Student: I have a bacterial dioxygenase as the target and a 78-residue minibinder.

Target: MAKHTVCKVDELPVGRMTAFKAEGRSVLVYHLEDGFFATQANCTHVFAPLARGKIVDGCRIQCPFHRAQFDIRSGEVVEWANFPPGVQLLNVVRGEKALKTYPVTIVKGEVRIEM

Starting binder: GELERALPAVLAAYRALLDAQERFLREQRERAEAENGNVDGGKWLSDEEMEEAMRVFFAQEYRFISRFLEVRRLMAQQ

Predicted complex (target, then binder):
């Protein structure tokens, strides 16, 4: 509903991401080869900050704690928590959960998210 | 018996894991509340704080797993 300016396009190079706070929520904005995308900033497993993770293959975000991977464009789980070894036993009480995503638009050279 | 003691220990370990989760989220929210806009500008957790948080979670998770496996072992003995 509301739109928020995150940054200028040239302030976030391709392959990079930045965390942004608006309306009391933290959002992670990514510049991929085909445009800008946004997800919630916290992993759905134990809420680790995804900004401290890694972009994998130009399309996925990997959580820094348990290495769950999510498709950046859709938020869907690609690989669930698998680190450290044995952590998969927690899956009996912690099922897969996708990331929330937010629309991103470019207006006059500015990256904007809709919340 | 052993099972009667093991079950509450699993539940307590799970509660502790949830509490650690809530504390971690709260700490992140508090760190971010001093900023509107970009939160990467030096108001984020340090590498050392991230490593400490991982150690805390890994310890709590392995504690839960250990308790859970003990219950499974005891139940298999029936």
């Amino acid at each position: 509903m509301a739109k928020h300016t995150v940054c200028k396009v040239d302030e976030l190079p391709v392959g990079r991401m930045t965390a942004f706070k608006a309306e009391g929520r933290s959002v992670l904005v990514y510049h991929l080869e085909d445009g800008f995308f946004a997800t919630q900033a916290n992993c759905t497993h134990v809420f680790a900050p995804l900004a401290r993770g890694k972009i994998v293959d130009g399309c996925r975000i990997q959580c820094p704690f348990h290495r769950a991977q999510f498709d950046i464009r859709s938020g869907e789980v690609v690989e669930w928590a698998n680190f450290p070894p044995g952590v998969q036993l927690l899956n009996v009480v912690r099922g897969e959960k996708a990331l929330k995503t937010y629309p991103v638009t470019i207006v006059k050279g500015e990256v904007r998210i809709e919340m | 018996g052993e099972l009667e003691r093991a079950l509450p220990a699993v539940l307590a370990a799970y509660r502790a894991l949830l509490d650690a989760q809530e504390r971690f989220l709260r700490e992140q929210r508090e760190r971010a509340e001093a900023e509107n806009g970009n939160v990467d500008g030096g108001k984020w957790l340090s590498d050392e704080e991230m490593e400490e948080a991982m150690r805390v979670f890994f310890a709590q998770e392995y504690r839960f797993i250990s308790r859970f496996l003990e219950v499974r072992r005891l139940m298999a003995q029936q």

How does the binder sit?

Tutor: Every structure and binding outcome here is computed, not measured. The binder's first helix lies along target V46, F47 and R94, and its connecting loop reaches target T18 and R52. Its second helix covers target F65 and H66, then runs along the nonpolar stretch from F83 to V93.

Student: Take the binder swaps L25→P + A53→L. L25 rests on target F47, and A53 on target F65. Does this design at least match the start?

Tutor: No, it is predicted to fall far short, with no reliable placement. Proline lacks a backbone NH and probably disrupts the middle of the first helix.

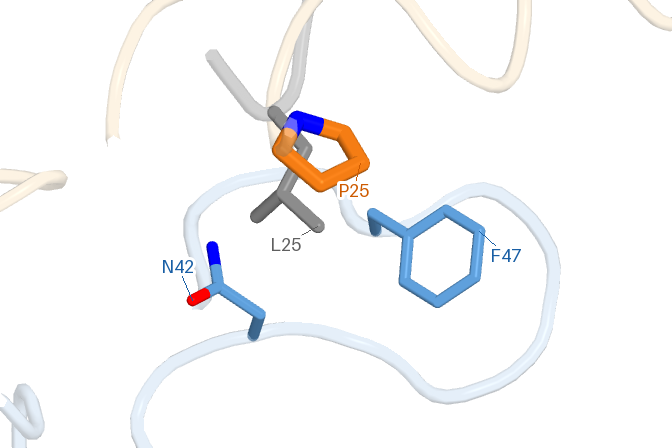
L25→P near target N42 and F47, with the old side chain gray, the new one orange and target residues blue. Each close-up shows one of several predicted models, with close polar atoms joined by dashes; the discussion ignores those that don't recur across predictions.

Student: In L17→H + D40→N + W44→Y + F58→Y, L17 meets target R94, D40 hydrogen-bonds to target T18, and F58 nestles among target F65, H66, F83 and P84. Does it outperform the start?

Tutor: No, it underperforms badly in the model and finds no clear pose. Extra polarity at 17 and 58 may spoil snug contacts.

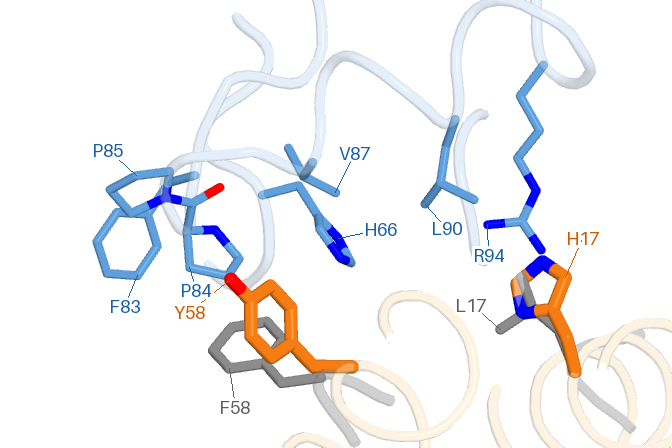
F58→Y and L17→H, overlaid on the earlier pose, near target H66, F83, P84 and R94.

Student: Where does L17→Y + R29→Y stand? Only L17 has a steady contact, with target R94.

Tutor: Far behind, by prediction, and its position is uncertain. Tyrosine may crowd leucine's space, though either swap could be responsible.

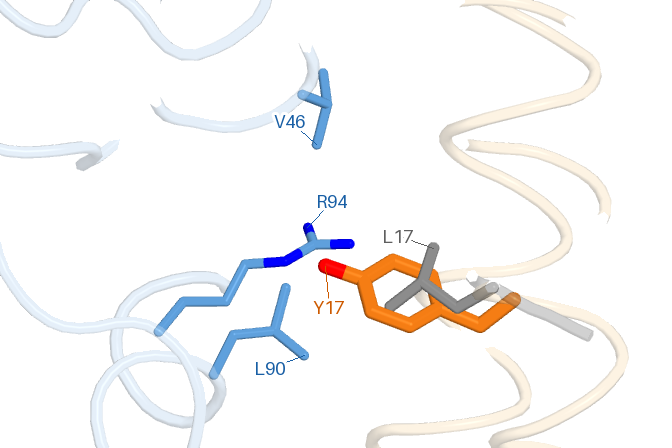
L17→Y, overlaid on the earlier pose, near target V46, L90 and R94.

Student: Is binding enhanced by M50→Y + M54→Y + F58→L + F64→K? The first three residues surround target F65, while F64 covers target L90 and V93.

Tutor: No, predicted binding is greatly diminished, with no settled complex. Rigid rings replace adaptable methionines and a charge faces nonpolar surface, all plausible costs.

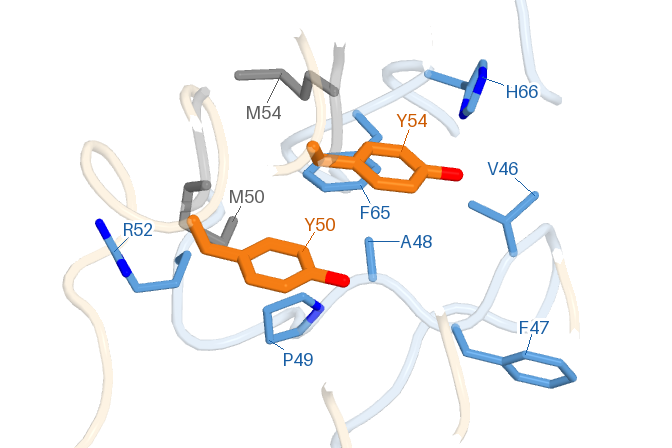
M50→Y and M54→Y, overlaid on the earlier pose, near target P49, R52 and F65.

Student: Does Q28→F + G37→I hold the starting level? Q28 hydrogen-bonds to target N42 and the F47 backbone; G37 grazes target K21.

Tutor: No, the prediction falls well short and gives no trustworthy pose. Phenylalanine cannot make those bonds, and isoleucine may strain the loop.

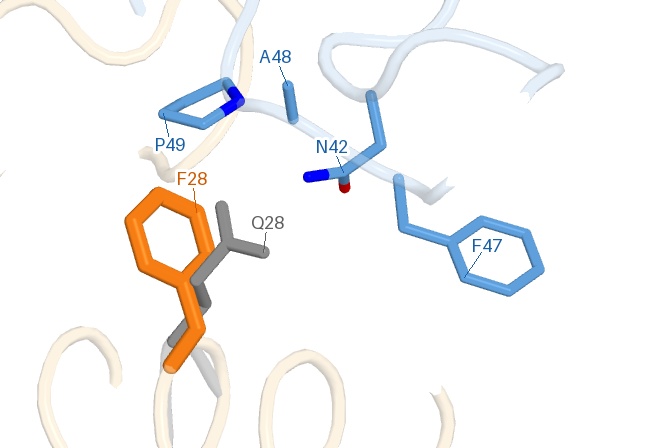
Q28→F, overlaid on the earlier pose, near target N42, F47 and P49.

Student: Does G37→W + M50→Q + I65→Y + R72→M beat the start? M50 fits against target P49, R52, P64 and F65, and I65 against target L89 and L90.

Tutor: No, it is expected to do much worse, and it docks unconvincingly. Both nonpolar contacts gain polar groups, which may suit them poorly.

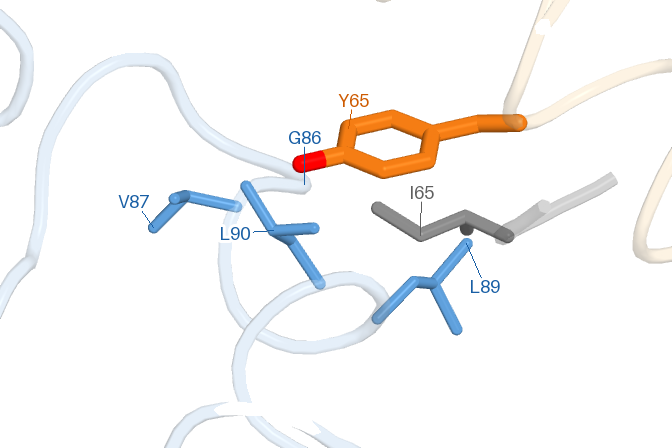
I65→Y near target V87, L89 and L90.

Student: Where does F24→Y + F64→Y land? F24 lies against target A48, P49 and F65, and F64 against target L90 and V93.

Tutor: Far behind in the model, without a dependable pose. Only hydroxyls are added, suggesting that at least one site lacks room or a polar partner.

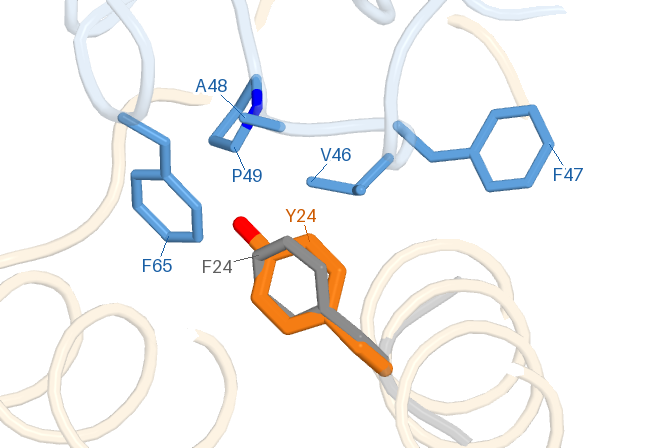
F24→Y, overlaid on the earlier pose, near target A48, P49 and F65.

Student: Does P8→R + R29→K + R31→E + D40→A help? Only D40 steadily engages the target, at T18 and A19.

Tutor: No, computed binding drops sharply and placement is unclear. Alanine cannot keep D40's hydrogen bond, but the other swaps might disturb the binder itself.

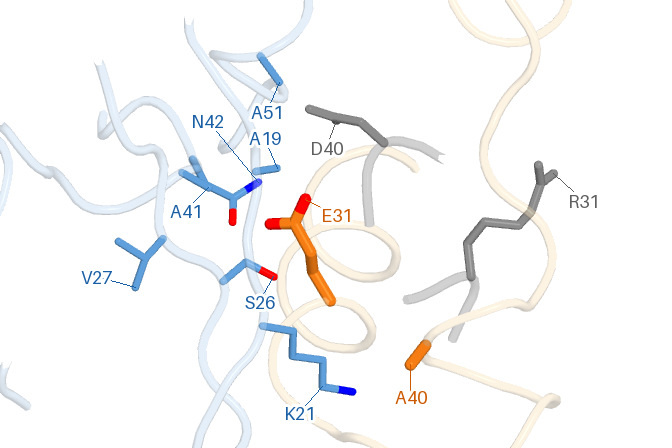
D40→A and R31→E, overlaid on the earlier pose, near target A19, K21 and N42.

Student: Is L18→A + F24→Y + E35→D + L45→A at least as good as the start? F24 adjoins target F65, L18 brushes target R94, and L45's backbone bonds to target R52.

Tutor: No, it is predicted to be far weaker, with no firm pose. F24→Y recurs, making it suspect, though losing the leucines could also loosen the fold.

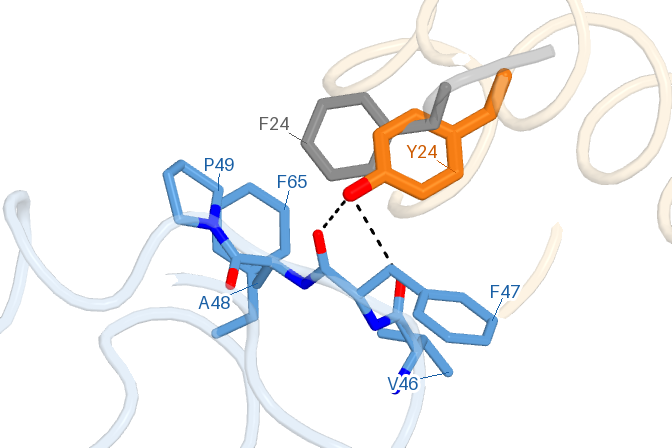
F24→Y near target F47, P49 and F65.

Student: Does R15→E + E22→A + M54→Q + F68→Y outperform the start? M54 touches target F65 and F68 touches target V92; the others have no lasting contact.

Tutor: Yes, it outperforms in the prediction and becomes the current lead. Q54 still touches target F65 and adds a hydrogen bond to its backbone, while Y68 stays on target V92. That bond may help, but no swap is isolated.

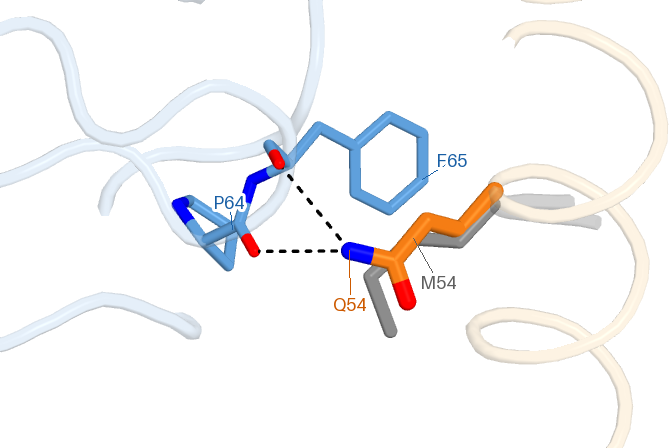
M54→Q beside target P64 and F65.

Student: Where does G41→K + A53→P stand against the current lead? G41 skims target A19 and A51, and A53 meets target F65.

Tutor: Ahead, by prediction, so both swaps join the current lead. K41 only skims target T18 and A19, and P53 keeps the contact with target F65. The binder shifts: L11 gains target V92 and V93, and Y14 gains target L90, while Q21 loses target F47 and R94. The new seating may explain the gain.

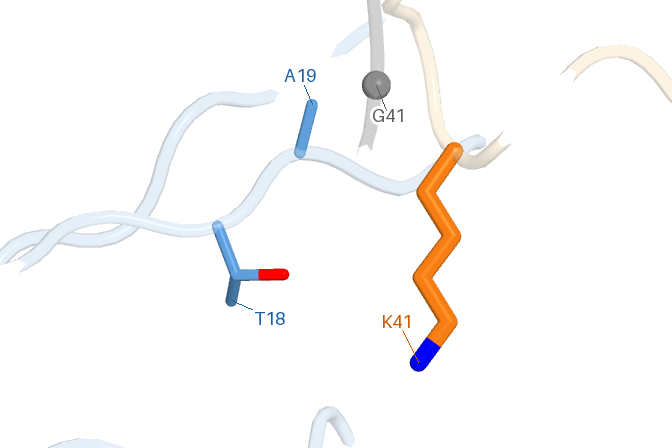
G41→K near target T18 and A19.

Student: Is binding enhanced by L45→E + Y62→F? L45's backbone bonds to target R52, and Y62 leans on target P84.

Tutor: No, it is heavily diminished in the model, and no pose is convincing. Glutamate could keep a backbone bond, so the contacts offer no clear explanation.

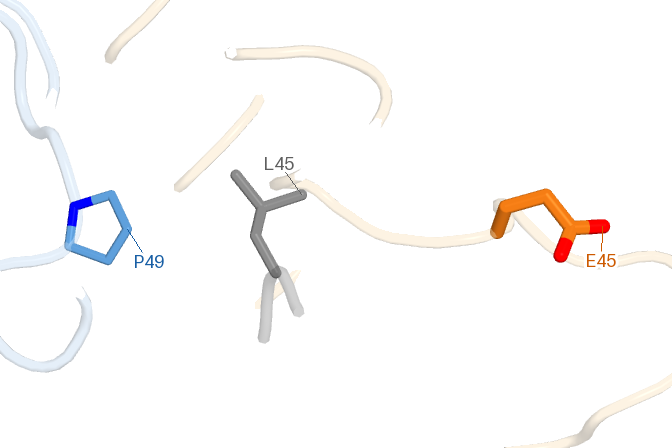
L45→E, overlaid on the earlier pose, near target P49.

Student: Does E15→R + K41→R + L45→F + M50→W match the current lead? E15 now touches target V93, L45 bonds to target R52, and M50 sits against target R52, P64 and F65.

Tutor: No, it is predicted to miss by far, with uncertain docking. Tryptophan may overfill a space that flexible methionine fits.

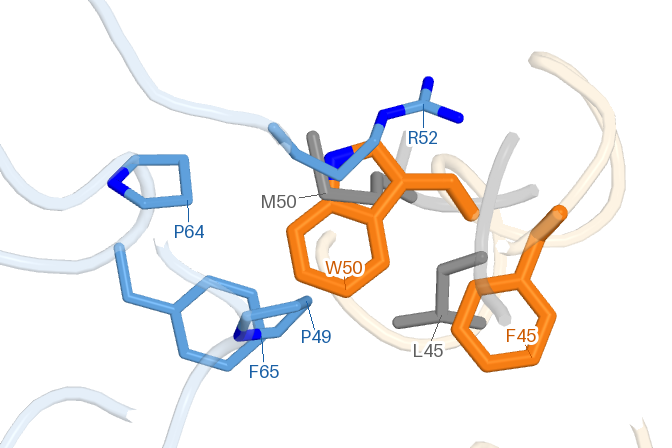
M50→W and L45→F near target P49, R52, P64 and F65.

Student: Does D19→M + G42→R + L45→F + Q54→N beat the current lead? D19 forms a salt bridge with target R94, L45 bonds to target R52, and Q54 now bonds to the target P64 backbone.

Tutor: No, the model has it much weaker and cannot place it reliably. Methionine forfeits the charge pair, and asparagine may be too short for that backbone.

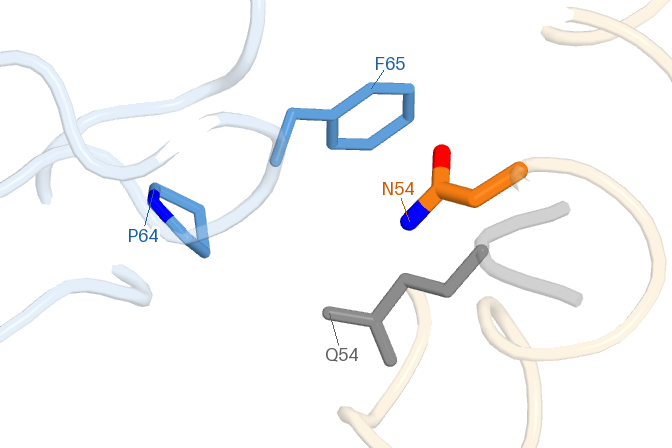
Q54→N beside target P64 and F65.

Student: Where does M50→Q + F58→W + Y62→W + Y68→T come out? M50 and F58 flank target F65, Y62 meets target P84, and Y68 now covers target L89 and L90.

Tutor: Far behind in predicted binding, with no secure pose. The tryptophans may crowd target P84, while threonine offers less nonpolar surface.

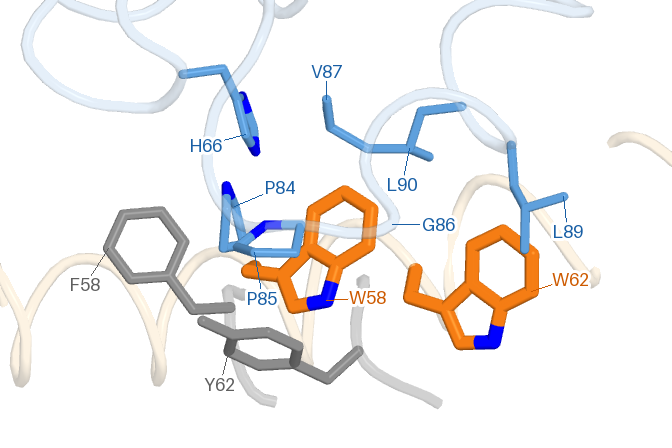
F58→W and Y62→W near target H66, P84 and P85.

Student: Does L11→W + E15→T + D19→Q + K43→Q improve binding? L11 and E15 touch target V93, D19 pairs with target R94, and K43 sits near the similarly charged target R52.

Tutor: No, predicted binding is diminished, and the pose is different. W11 meets target L90 and R94, while the other new residues make no steady contact. Losing the salt bridge and original seating probably outweighs any relief from repulsion.

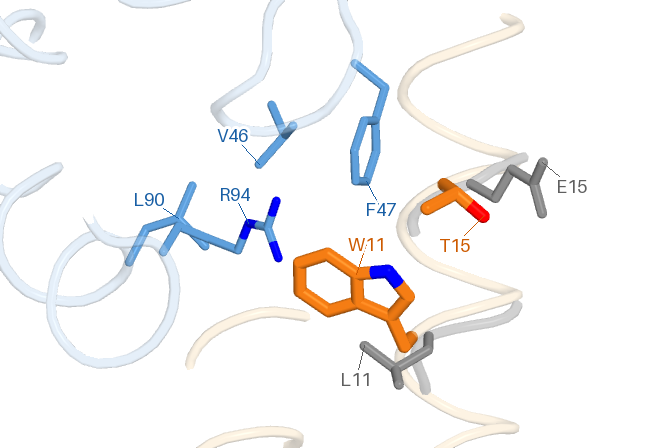
L11→W and E15→T near target L90 and R94, with the old binder overlaid on the new pose.

Student: Does R29→E + D40→N + F58→Y + Y68→F equal the current lead? R29 now hydrogen-bonds to target S26 and N42, F58 touches target F65, F83 and P84, and Y68 touches target L89 and L90.

Tutor: No, it falls far short in the prediction. E29 pairs with target R52 and Y58 bonds to the target F65 backbone, but the binder shifts. F68 has no steady contact, L11 leaves target V92 and V93, and Y14 leaves target L90. New polar bonds apparently cannot repay those losses.

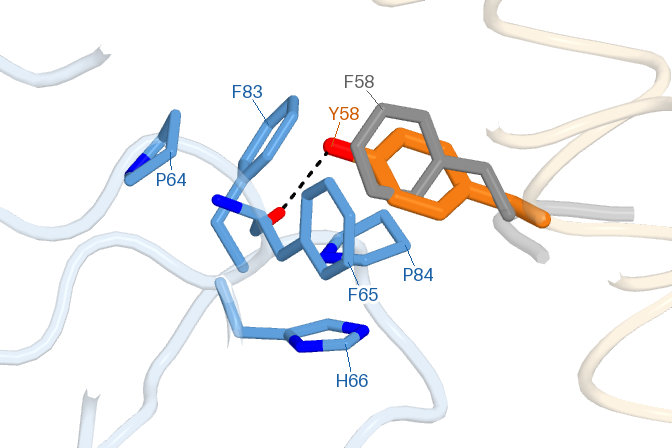
F58→Y near target F65, F83 and P84.

Student: Does E15→D + E33→Q + W44→Y + Q54→N outperform the current lead? E15 meets target V93, E33 pairs with target K21, W44 rests on target P49, and Q54 bonds to the target P64 backbone.

Tutor: No, it is expected to underperform severely, and its pose is unresolved. A lost charge pair and shorter side chains are plausible causes.

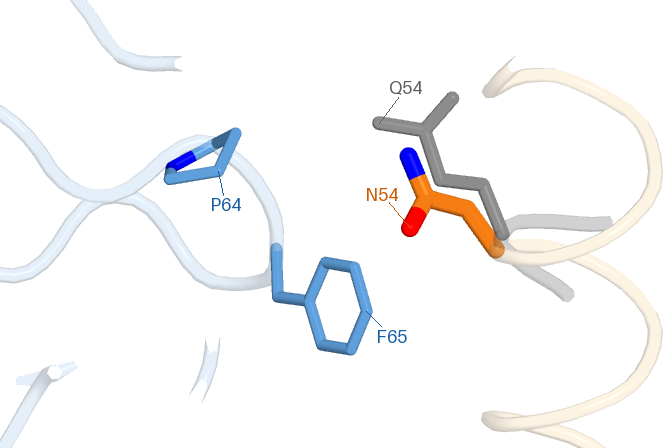
Q54→N near target P64 and F65.

Student: Which design is best overall?

Tutor: The one carrying R15→E + E22→A + G41→K + A53→P + M54→Q + F68→Y. It has a confident modelled interface and is predicted to bind far better than the start.

Final binder: GELERALPAVLAAYEALLDAQARFLREQRERAEAENGNVDKGKWLSDEEMEEPQRVFFAQEYRFISRYLEVRRLMAQQ

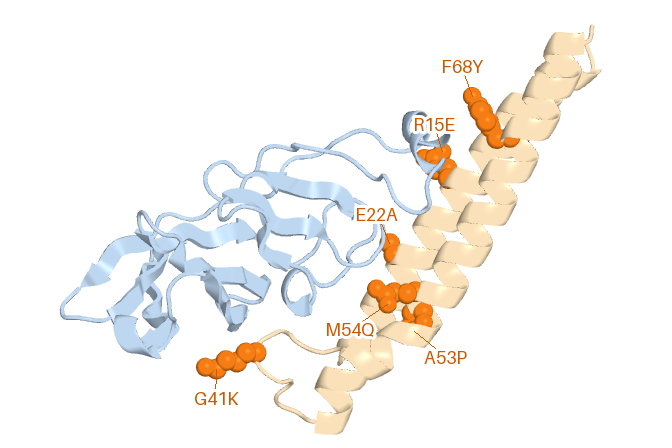
The final complex, with the target pale blue, the binder pale orange and changed side chains as orange spheres.

Student: What does this target want from a binder?

Tutor: The predictions favor close nonpolar cover of target F65, F83 and P84, supplied by binder M50, P53, F57, F58 and Y62, with a glutamine at 54 long enough to reach the target backbone. Binder L11, Y14 and Y68 cover the patch from target L89 to V93, while L18, A22 and L25 meet target V46.

Around these, they favor complementary charges: binder D19 with target R94, E33 with target K21, and D47 with target R52. Binder R29 hydrogen-bonds to target S26 and N42, and E61 to target H66.

Since swaps always come in groups, the warnings are tentative. The predictions favor avoiding bulky rings at binder 50, replacements for L45 or F58, asparagine at 54, lost salt bridges, and proline in the middle of the first helix.